The target is a CdiI immunity protein domain-containing protein from a Verrucomicrobiota bacterium. CdiI proteins are best known for protecting bacteria from the toxins that neighboring cells deliver on contact. The binder is a minibinder of 74 residues, folded as three helices. Every structure here is a model, and every effect on binding is a computed estimate of the interface that no experiment has tested.

Target sequence: MAMEQRILERVSREFKDSDWDAVVQLLESYVGPESDRVRWDILQLSEGGVEKVRDYIKAAQTDYRDILYWAEYYKDDPMLRGRDPKKMVDEILAKWGKKNE

Starting binder sequence: SPETEKYDDEVIEAVVDILSIAKEKGISLEDGQKIANDAFDNYKELAEKLGLTGTKAKLFLLAIYNFKQAVKKL

The site runs along the later part of the target, mostly on helices, and has three kinds of surface. At one end sit two acids, Asp63 and Asp66, with Arg65 between them. Next comes an aromatic patch of Tyr69, Trp70 and Tyr73. Beyond it lies a greasy stretch made of Met79, Leu80, Pro85, Met88, Ile92, Leu93 and Trp96, dotted with charges at Arg83, Glu91, Lys95 and Lys99.

In the starting model, the binder's helix 1 lies along the greasy stretch from Arg83 to Trp96. Helix 2 meets Arg65 and the tyrosines. Helix 3 reaches from Leu80 across the aromatic patch to the two acids. This starting design is the first current lead.

Trial 1 makes one mutation on helix 3, Lys68 to Ile. The lysine forms salt bridges with the target's Asp63 and Asp66 and lies against Arg65. Predicted affinity is far lower, so the current lead stays. The model no longer places the binder with confidence, which leaves no new contacts to read. A likely reason is that isoleucine has no positive charge to offer two acids.

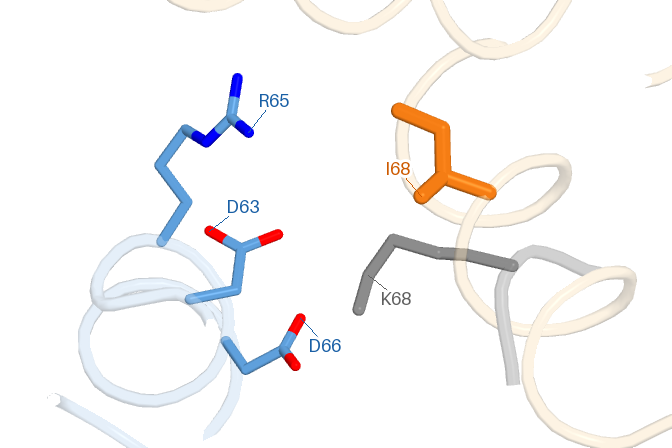
Lys68 to Ile, with the old side chain in gray, the new one in orange, and the target's Asp63, Arg65 and Asp66 in blue. Each close-up shows one of several predicted models, with close polar atoms joined by dashes; some don't hold up in repeat predictions, and the text doesn't count them.

Trial 2 pairs two helix 3 mutations, Lys58 to Glu and Leu62 to Ala. Lys58 rests against the target's Asp77, and Leu62 against Leu80. Predicted affinity hardly moves, and the current lead is kept. Glu58 finds no lasting partner, and Ala62 only grazes Tyr69. Elsewhere, the binder's Phe40 gains Leu68 and its Lys73 gains Val89, which may offset the losses.

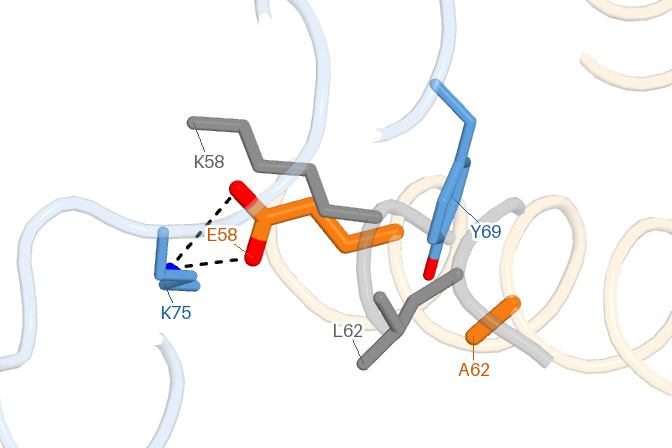
Lys58 to Glu and Leu62 to Ala near the target's Tyr69 and Lys75, with the old binder laid onto the new pose.

Trial 3 combines Asp41 to Ser on helix 2 with Leu61 to Ala and Leu62 to Ala on helix 3. Asp41 holds a salt bridge with the target's Arg65, Leu61 sits against Tyr69 and Tyr73, and Leu62 covers Leu80. The result is a far lower predicted affinity, and the current lead stands. The pose is too uncertain to interpret contact by contact. Losing a charge partner and greasy bulk together is a plausible cause, but the three mutations can't be separated.

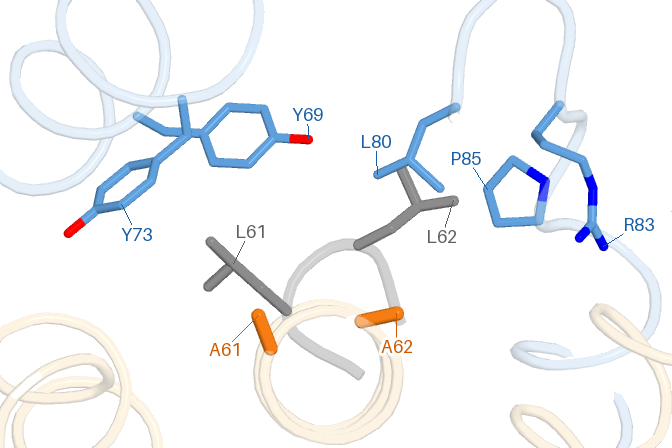
Leu61 to Ala and Leu62 to Ala near the target's Tyr69, Tyr73, Leu80, Arg83 and Pro85, with the variant laid onto the earlier design's pose.

Trial 4 changes Leu19 to Val on helix 1 and Leu74 to Thr at the chain's end. Both leucines lean on the target's Trp96. With the pair in place, predicted affinity is lower, and the current lead remains. Val19 still meets Trp96, but Thr74 has no stable contact. Leu59 and Leu62 pick up Arg83, and Leu62 also reaches Met88, without rescuing the design. The likely cost is greasy surface lost around the tryptophan, though either mutation could be responsible.

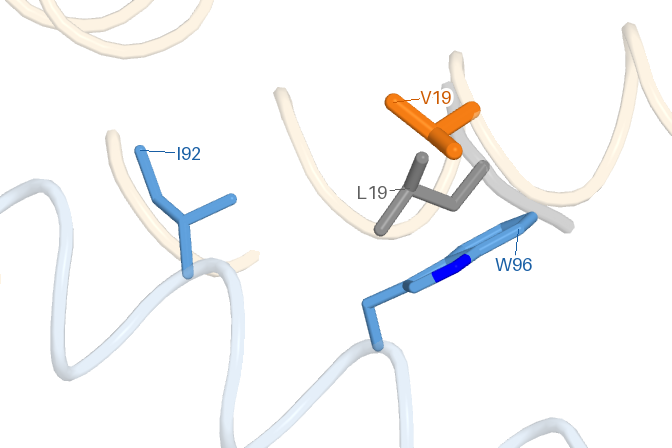
Leu19 to Val beside the target's Ile92 and Trp96.

Trial 5 carries two helix 2 mutations, Asn37 to Ser and Tyr43 to Arg. Asn37 lies against the target's Arg65, and Tyr43 against Tyr73. Predicted affinity drops by a large margin, so the current lead is unchanged. Again the model gives no reliable placement. Swapping an aromatic ring for a charged chain beside a tyrosine may be part of the problem, but the pair leaves that open.

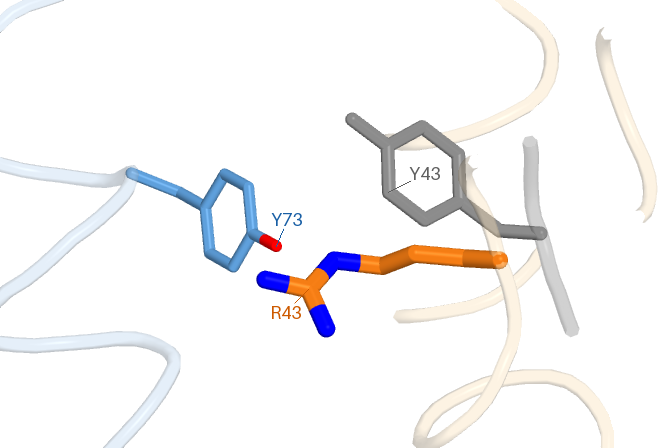
Tyr43 to Arg near the target's Tyr73, with the variant laid onto the earlier design's pose.

Trial 6 is a single helix 3 mutation, Leu62 to Phe. The leucine covers the target's Leu80. Predicted affinity is higher, and the variant becomes the current lead. Phe62 keeps Leu80 and adds Arg83 and Met88. The larger aromatic side chain probably helps by covering more of this greasy surface.

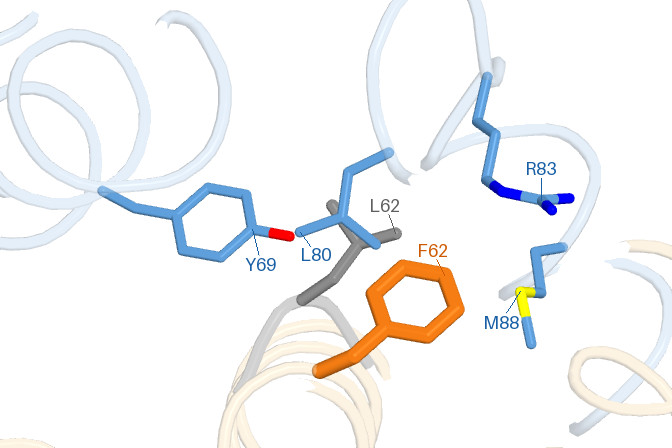
Leu62 to Phe among the target's Tyr69, Leu80, Arg83 and Met88, with the old binder laid onto the new pose.

Trial 7 takes the hydroxyl off one tyrosine and replaces another, with Tyr65 to Phe on helix 3 and Tyr43 to Leu on helix 2. Tyr65 hydrogen-bonds to the target's Asp66 and also touches Tyr69, while Tyr43 lies against Tyr73. Predicted affinity is far lower, and the current lead holds. Leu43 makes no steady contact. Phe65 still touches Asp66 and Tyr69 and adds Trp70, but it can't form the hydrogen bond. Losing that bond and the ring at position 43 could each contribute, in shares this trial doesn't reveal.

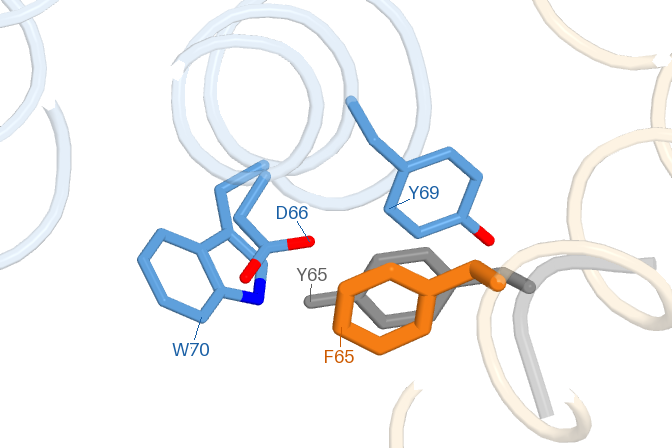
Tyr65 to Phe beside the target's Asp66, Tyr69 and Trp70.

Trial 8 reverses a charge on helix 2 with Lys44 to Glu. The lysine makes only slight contact with the target's Tyr73. The change leaves predicted affinity about the same, and the current lead is retained. Glu44 has no lasting contact with the target. Because the lysine had so little to lose, the small effect makes sense.

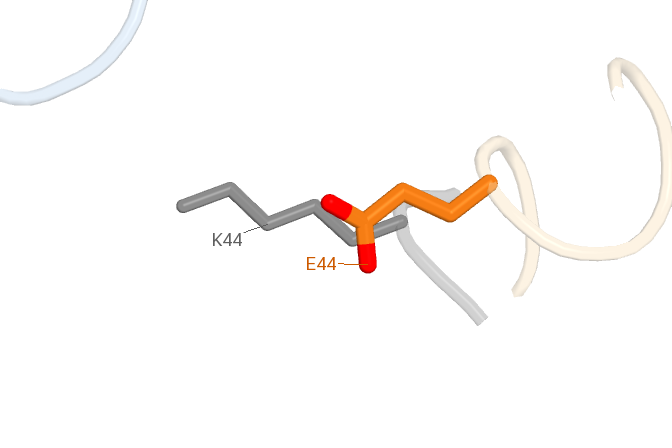
Lys44 to Glu at the edge of the interface, with the old binder laid onto the new pose and no target residue close enough to draw.

Trial 9 tests Leu61 to Val and Phe62 to His, neighbors on helix 3. Leu61 touches the target's Tyr69 and Tyr73, and Phe62 covers Leu80, Arg83 and Met88. Predicted affinity is lower with both in place, so the current lead carries on. Val61 keeps only Tyr73. His62 gains hydrogen bonds to Tyr69 and Asp77 and still meets Leu80, but it gives up Arg83 and Met88. The new polar contacts probably don't repay the lost greasy cover, though the two changes remain entangled.

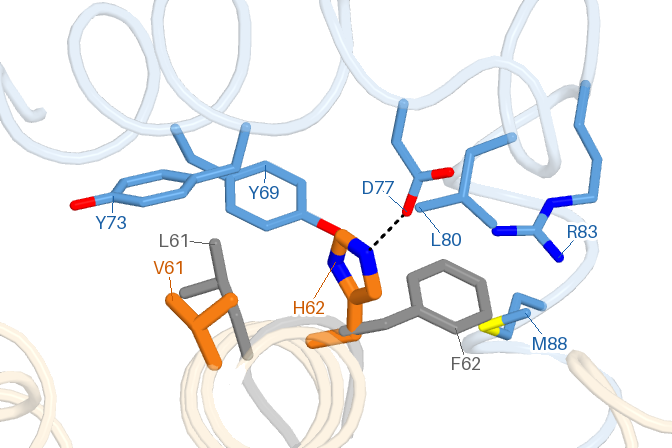
Leu61 to Val and Phe62 to His near the target's Tyr69, Tyr73, Asp77, Leu80, Arg83 and Met88.

Trial 10 puts two charges on helix 1, through Ile12 to Arg and Ser20 to Asp. Ile12 lies against the target's Met88, Glu91 and Ile92, and Ser20 hydrogen-bonds to Trp96. This pair gives a higher predicted affinity and becomes the current lead. Arg12 keeps Met88 and Ile92 and forms a salt bridge with Glu91. Asp20 keeps the bond to Trp96 and forms a salt bridge with Lys99, while the binder's Asp17 loses its own. Each new charge faces its opposite, which likely explains the gain, although the credit can't be divided.

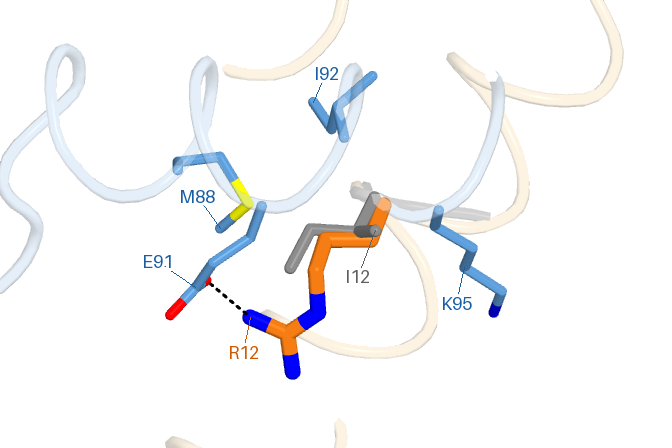
Ile12 to Arg near the target's Met88, Glu91, Ile92 and Lys95.

Trial 11 makes three mutations: Asp8 to Phe on helix 1, and Asn66 to Leu and Lys68 to Arg on helix 3. Asp8 has a salt bridge with the target's Arg83 and touches Met88. Asn66 meets Met88 and Ile92, and Lys68 bridges Asp63 and Asp66. Together they raise predicted affinity, and the triple variant is the new current lead. Phe8 spreads over Met79, Leu80, Arg83 and Met88, while the binder's Glu5 takes up a salt bridge with Arg83. Leu66 adds Pro85, and Arg68 repeats the lysine's contacts. Extra greasy cover is the likeliest source of the gain, but no single mutation can claim it.

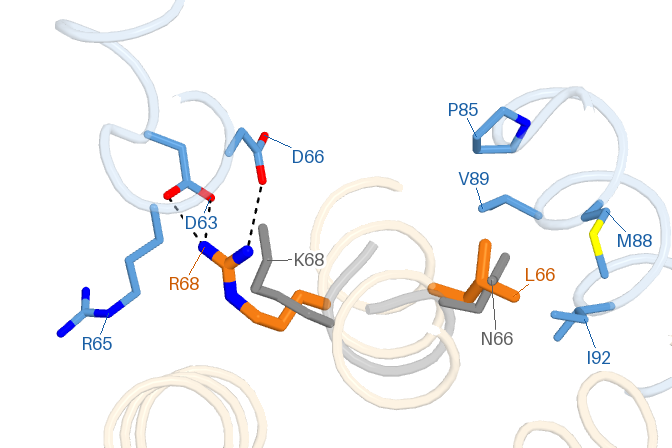
Asn66 to Leu and Lys68 to Arg near the target's Asp63, Arg65, Asp66, Pro85, Met88, Val89 and Ile92.

Trial 12 brings Asn37 to Gln and Asp41 to Trp on helix 2, and Arg68 to Ile on helix 3. Asn37 touches the target's Arg65, Asp41 has a salt bridge with it, and Arg68 holds Asp63 and Asp66. Predicted affinity falls a long way, and the current lead is not replaced. Gln37 does gain a hydrogen bond to Arg65. Trp41 moves onto Leu68 and Tyr69, and Ile68 meets only Tyr69. The missing salt bridges at positions 41 and 68 are the likely cost, in unknown proportion.

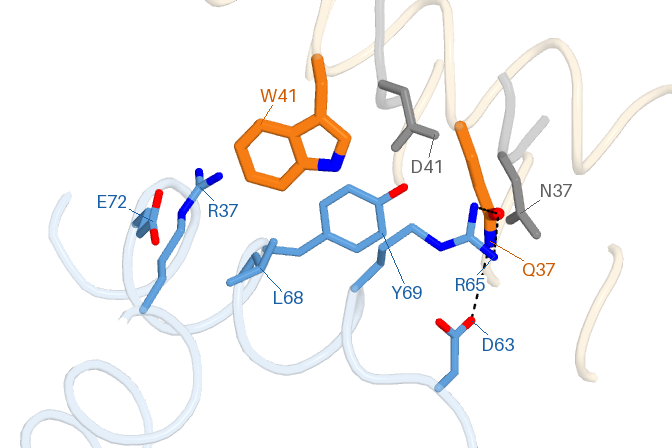
Asn37 to Gln and Asp41 to Trp near the target's Arg37, Asp63, Arg65, Leu68, Tyr69 and Glu72.

Trial 13 changes only Arg68, to Leu. The arginine pairs with the target's Asp63 and Asp66 and lies along Arg65. Once more the predicted affinity is far lower, and the current lead survives. Leu68 holds no steady contact. Tyr65 regains its hydrogen bond to Asp66, which is not enough. With nothing else mutated, the loss points to the missing positive charge.

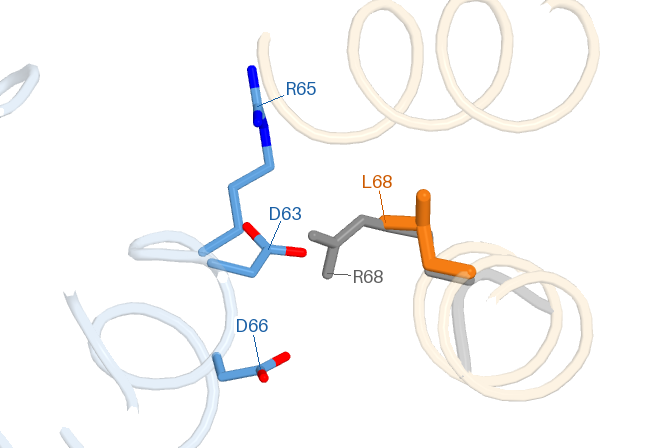
Arg68 to Leu beside the target's Asp63, Arg65 and Asp66.

Trial 14 introduces two tyrosines, Lys23 to Tyr on helix 1 and Phe62 to Tyr on helix 3. Lys23 lies against the target's Trp96, and Phe62 touches Tyr69, Leu80, Pro85 and Met88. Predicted affinity is essentially unchanged, so the current lead stays put. Tyr23 still meets Trp96, and Tyr62 keeps everything but Tyr69. Both positions keep most of their contacts, which fits the flat result.

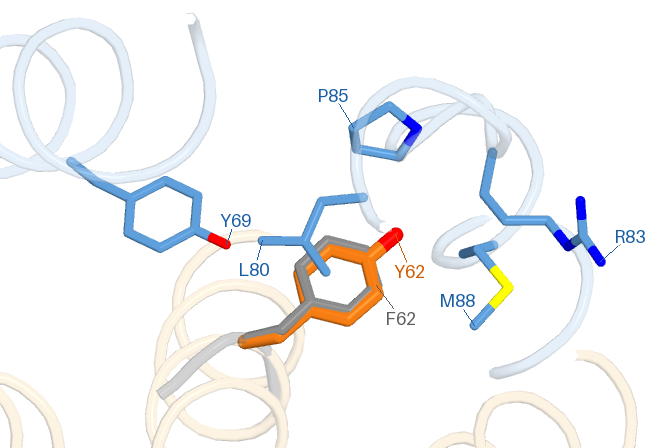
Phe62 to Tyr near the target's Tyr69, Leu80, Arg83, Pro85 and Met88.

Trial 15 places two aromatics on helix 1, Arg12 to Trp and Leu19 to Tyr. Arg12 has its salt bridge with the target's Glu91 and touches Met88 and Ile92, and Leu19 sits on Trp96. Predicted affinity is much lower, and the current lead remains in place. Trp12 still touches Met88, Glu91 and Ile92, but without a salt bridge. Tyr19 keeps Trp96 and gains a hydrogen bond to Asn100, while Phe8 loses Met79 and Leu80. The lost charge pairing may matter, but the contacts don't fully account for so large a drop.

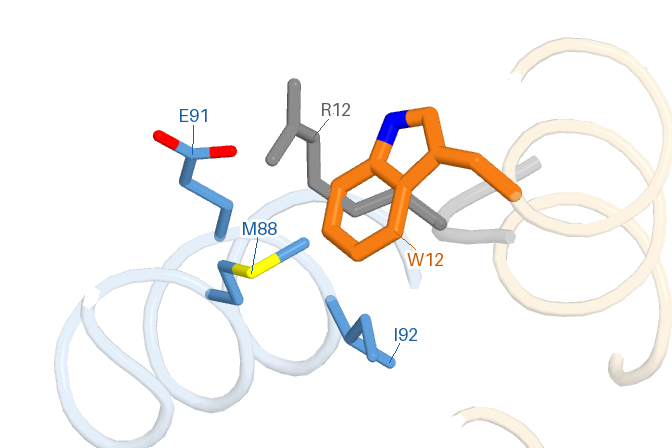
Arg12 to Trp beside the target's Met88, Glu91 and Ile92.

Trial 16 trims two greasy residues, Val16 to Ala on helix 1 and Leu66 to Val on helix 3. Val16 touches the target's Ile92, Lys95 and Trp96, and Leu66 covers Pro85, Met88 and Ile92. The computed outcome is a lower predicted affinity, and the current lead is kept. Ala16 scarcely reaches Trp96, and Val66 retains only Met88. Smaller side chains leaving greasy surface uncovered would explain this, with the blame shared or not.

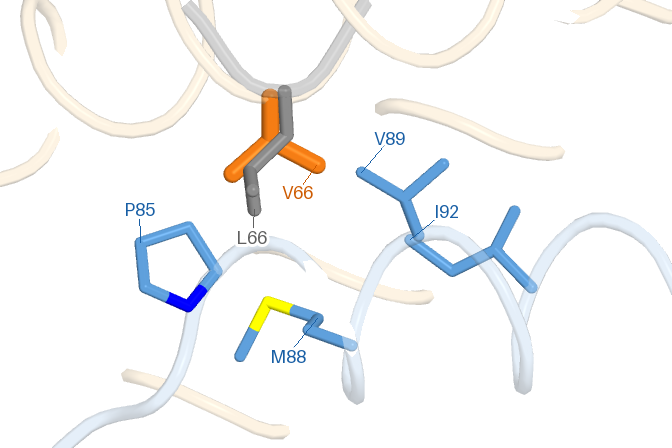
Leu66 to Val near the target's Pro85, Met88, Val89 and Ile92.

Trial 17 joins Phe8 to Trp on helix 1 with Tyr65 to Glu on helix 3. Phe8 covers the target's Met79, Leu80, Arg83 and Met88. Tyr65 touches Tyr69, Trp70 and Pro85 and hydrogen-bonds to Trp70. Predicted affinity is lower, and the current lead doesn't change. Trp8 loses only Leu80. Glu65 keeps Tyr69 alone and sits close to Asp66, where like charges repel. That repulsion is a reasonable suspect, though the tryptophan isn't cleared.

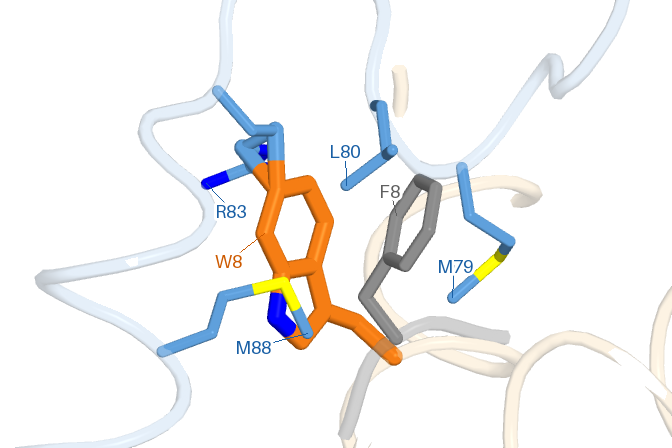
Phe8 to Trp among the target's Met79, Leu80, Arg83 and Met88.

Trial 18 is a single helix 1 mutation, Leu19 to Phe. The leucine rests on the target's Trp96. Predicted affinity stays about level, and so does the current lead. Phe19 holds Trp96 and adds Ile92, but the binder's Lys23 and Leu74 both lose Trp96. Gains and losses seem to cancel.

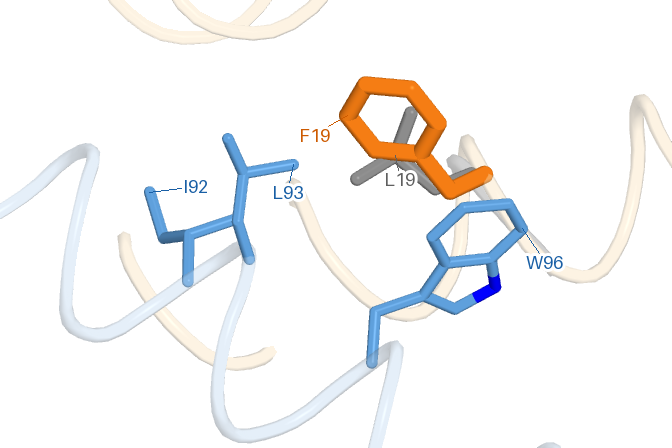
Leu19 to Phe beside the target's Ile92, Leu93 and Trp96.

Trial 19 pairs Glu5 to Lys on helix 1 with Lys44 to Pro on helix 2. Glu5 has a salt bridge with the target's Arg83, and Lys44 has only slight contact with Tyr73. Predicted affinity is about the same, and the current lead is unchanged. Lys5 hardly meets Arg83, and Pro44 touches nothing steadily. Why losing the salt bridge costs so little isn't clear from the contacts.

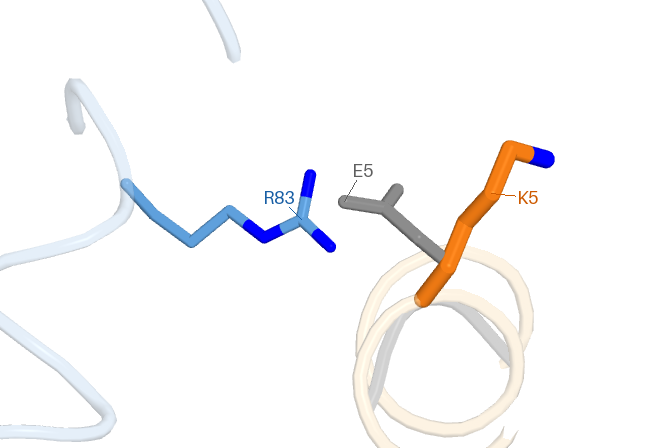
Glu5 to Lys near the target's Arg83.

The overall best is therefore the triple variant from trial 11, with a predicted affinity far higher than the starting design's. It carries Asp8 to Phe, Ile12 to Arg, Ser20 to Asp, Leu62 to Phe, Asn66 to Leu and Lys68 to Arg.

Final binder sequence: SPETEKYFDEVREAVVDILDIAKEKGISLEDGQKIANDAFDNYKELAEKLGLTGTKAKLFLFAIYLFRQAVKKL

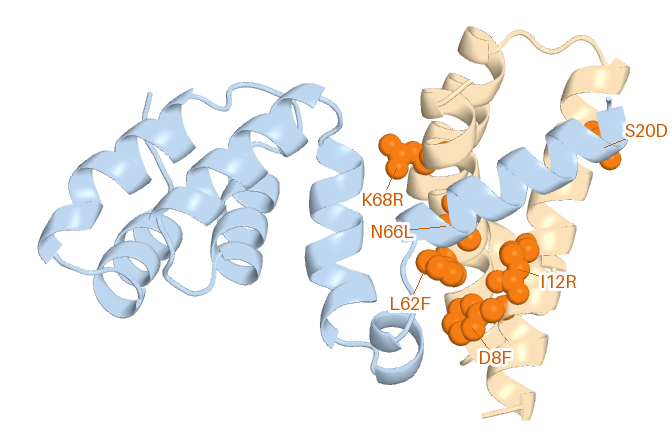
The whole final complex, with the target in pale blue, the binder in pale orange, and the side chains that differ from the start as orange spheres.

What the predictions favor, above all, is a positive charge at binder position 68, facing the target's Asp63 and Asp66. Lysine and arginine both serve there, and each greasy replacement brings a large loss, twice with nothing else changed. Nearby, Asp41 is best kept as the partner of Arg65, although both trials that remove it change other residues too.

Over Leu80, Pro85 and Met88, the predictions favor broad, greasy side chains. Phenylalanine at position 62 is the one gain seen in isolation, and tyrosine seems tolerated there. Phe8 and Leu66 belong to a winning trio, and Val16 and Leu66 look better left untrimmed. Against Trp96, position 19 accepts leucine or phenylalanine, while valine and tyrosine appear only in pairs that do worse.

Around the aromatic patch, Tyr43, Leu61 and Tyr65 look worth keeping, since every combination that changes them is predicted to bind less well. On helix 1, Arg12 facing Glu91 and Asp20 facing Lys99 suit the target's charges, on the evidence of a shared gain. Positions 5, 44 and 58 look more forgiving. The things to avoid are greasy side chains facing the two acids, a negative charge beside Asp66, and small side chains over the greasy stretch.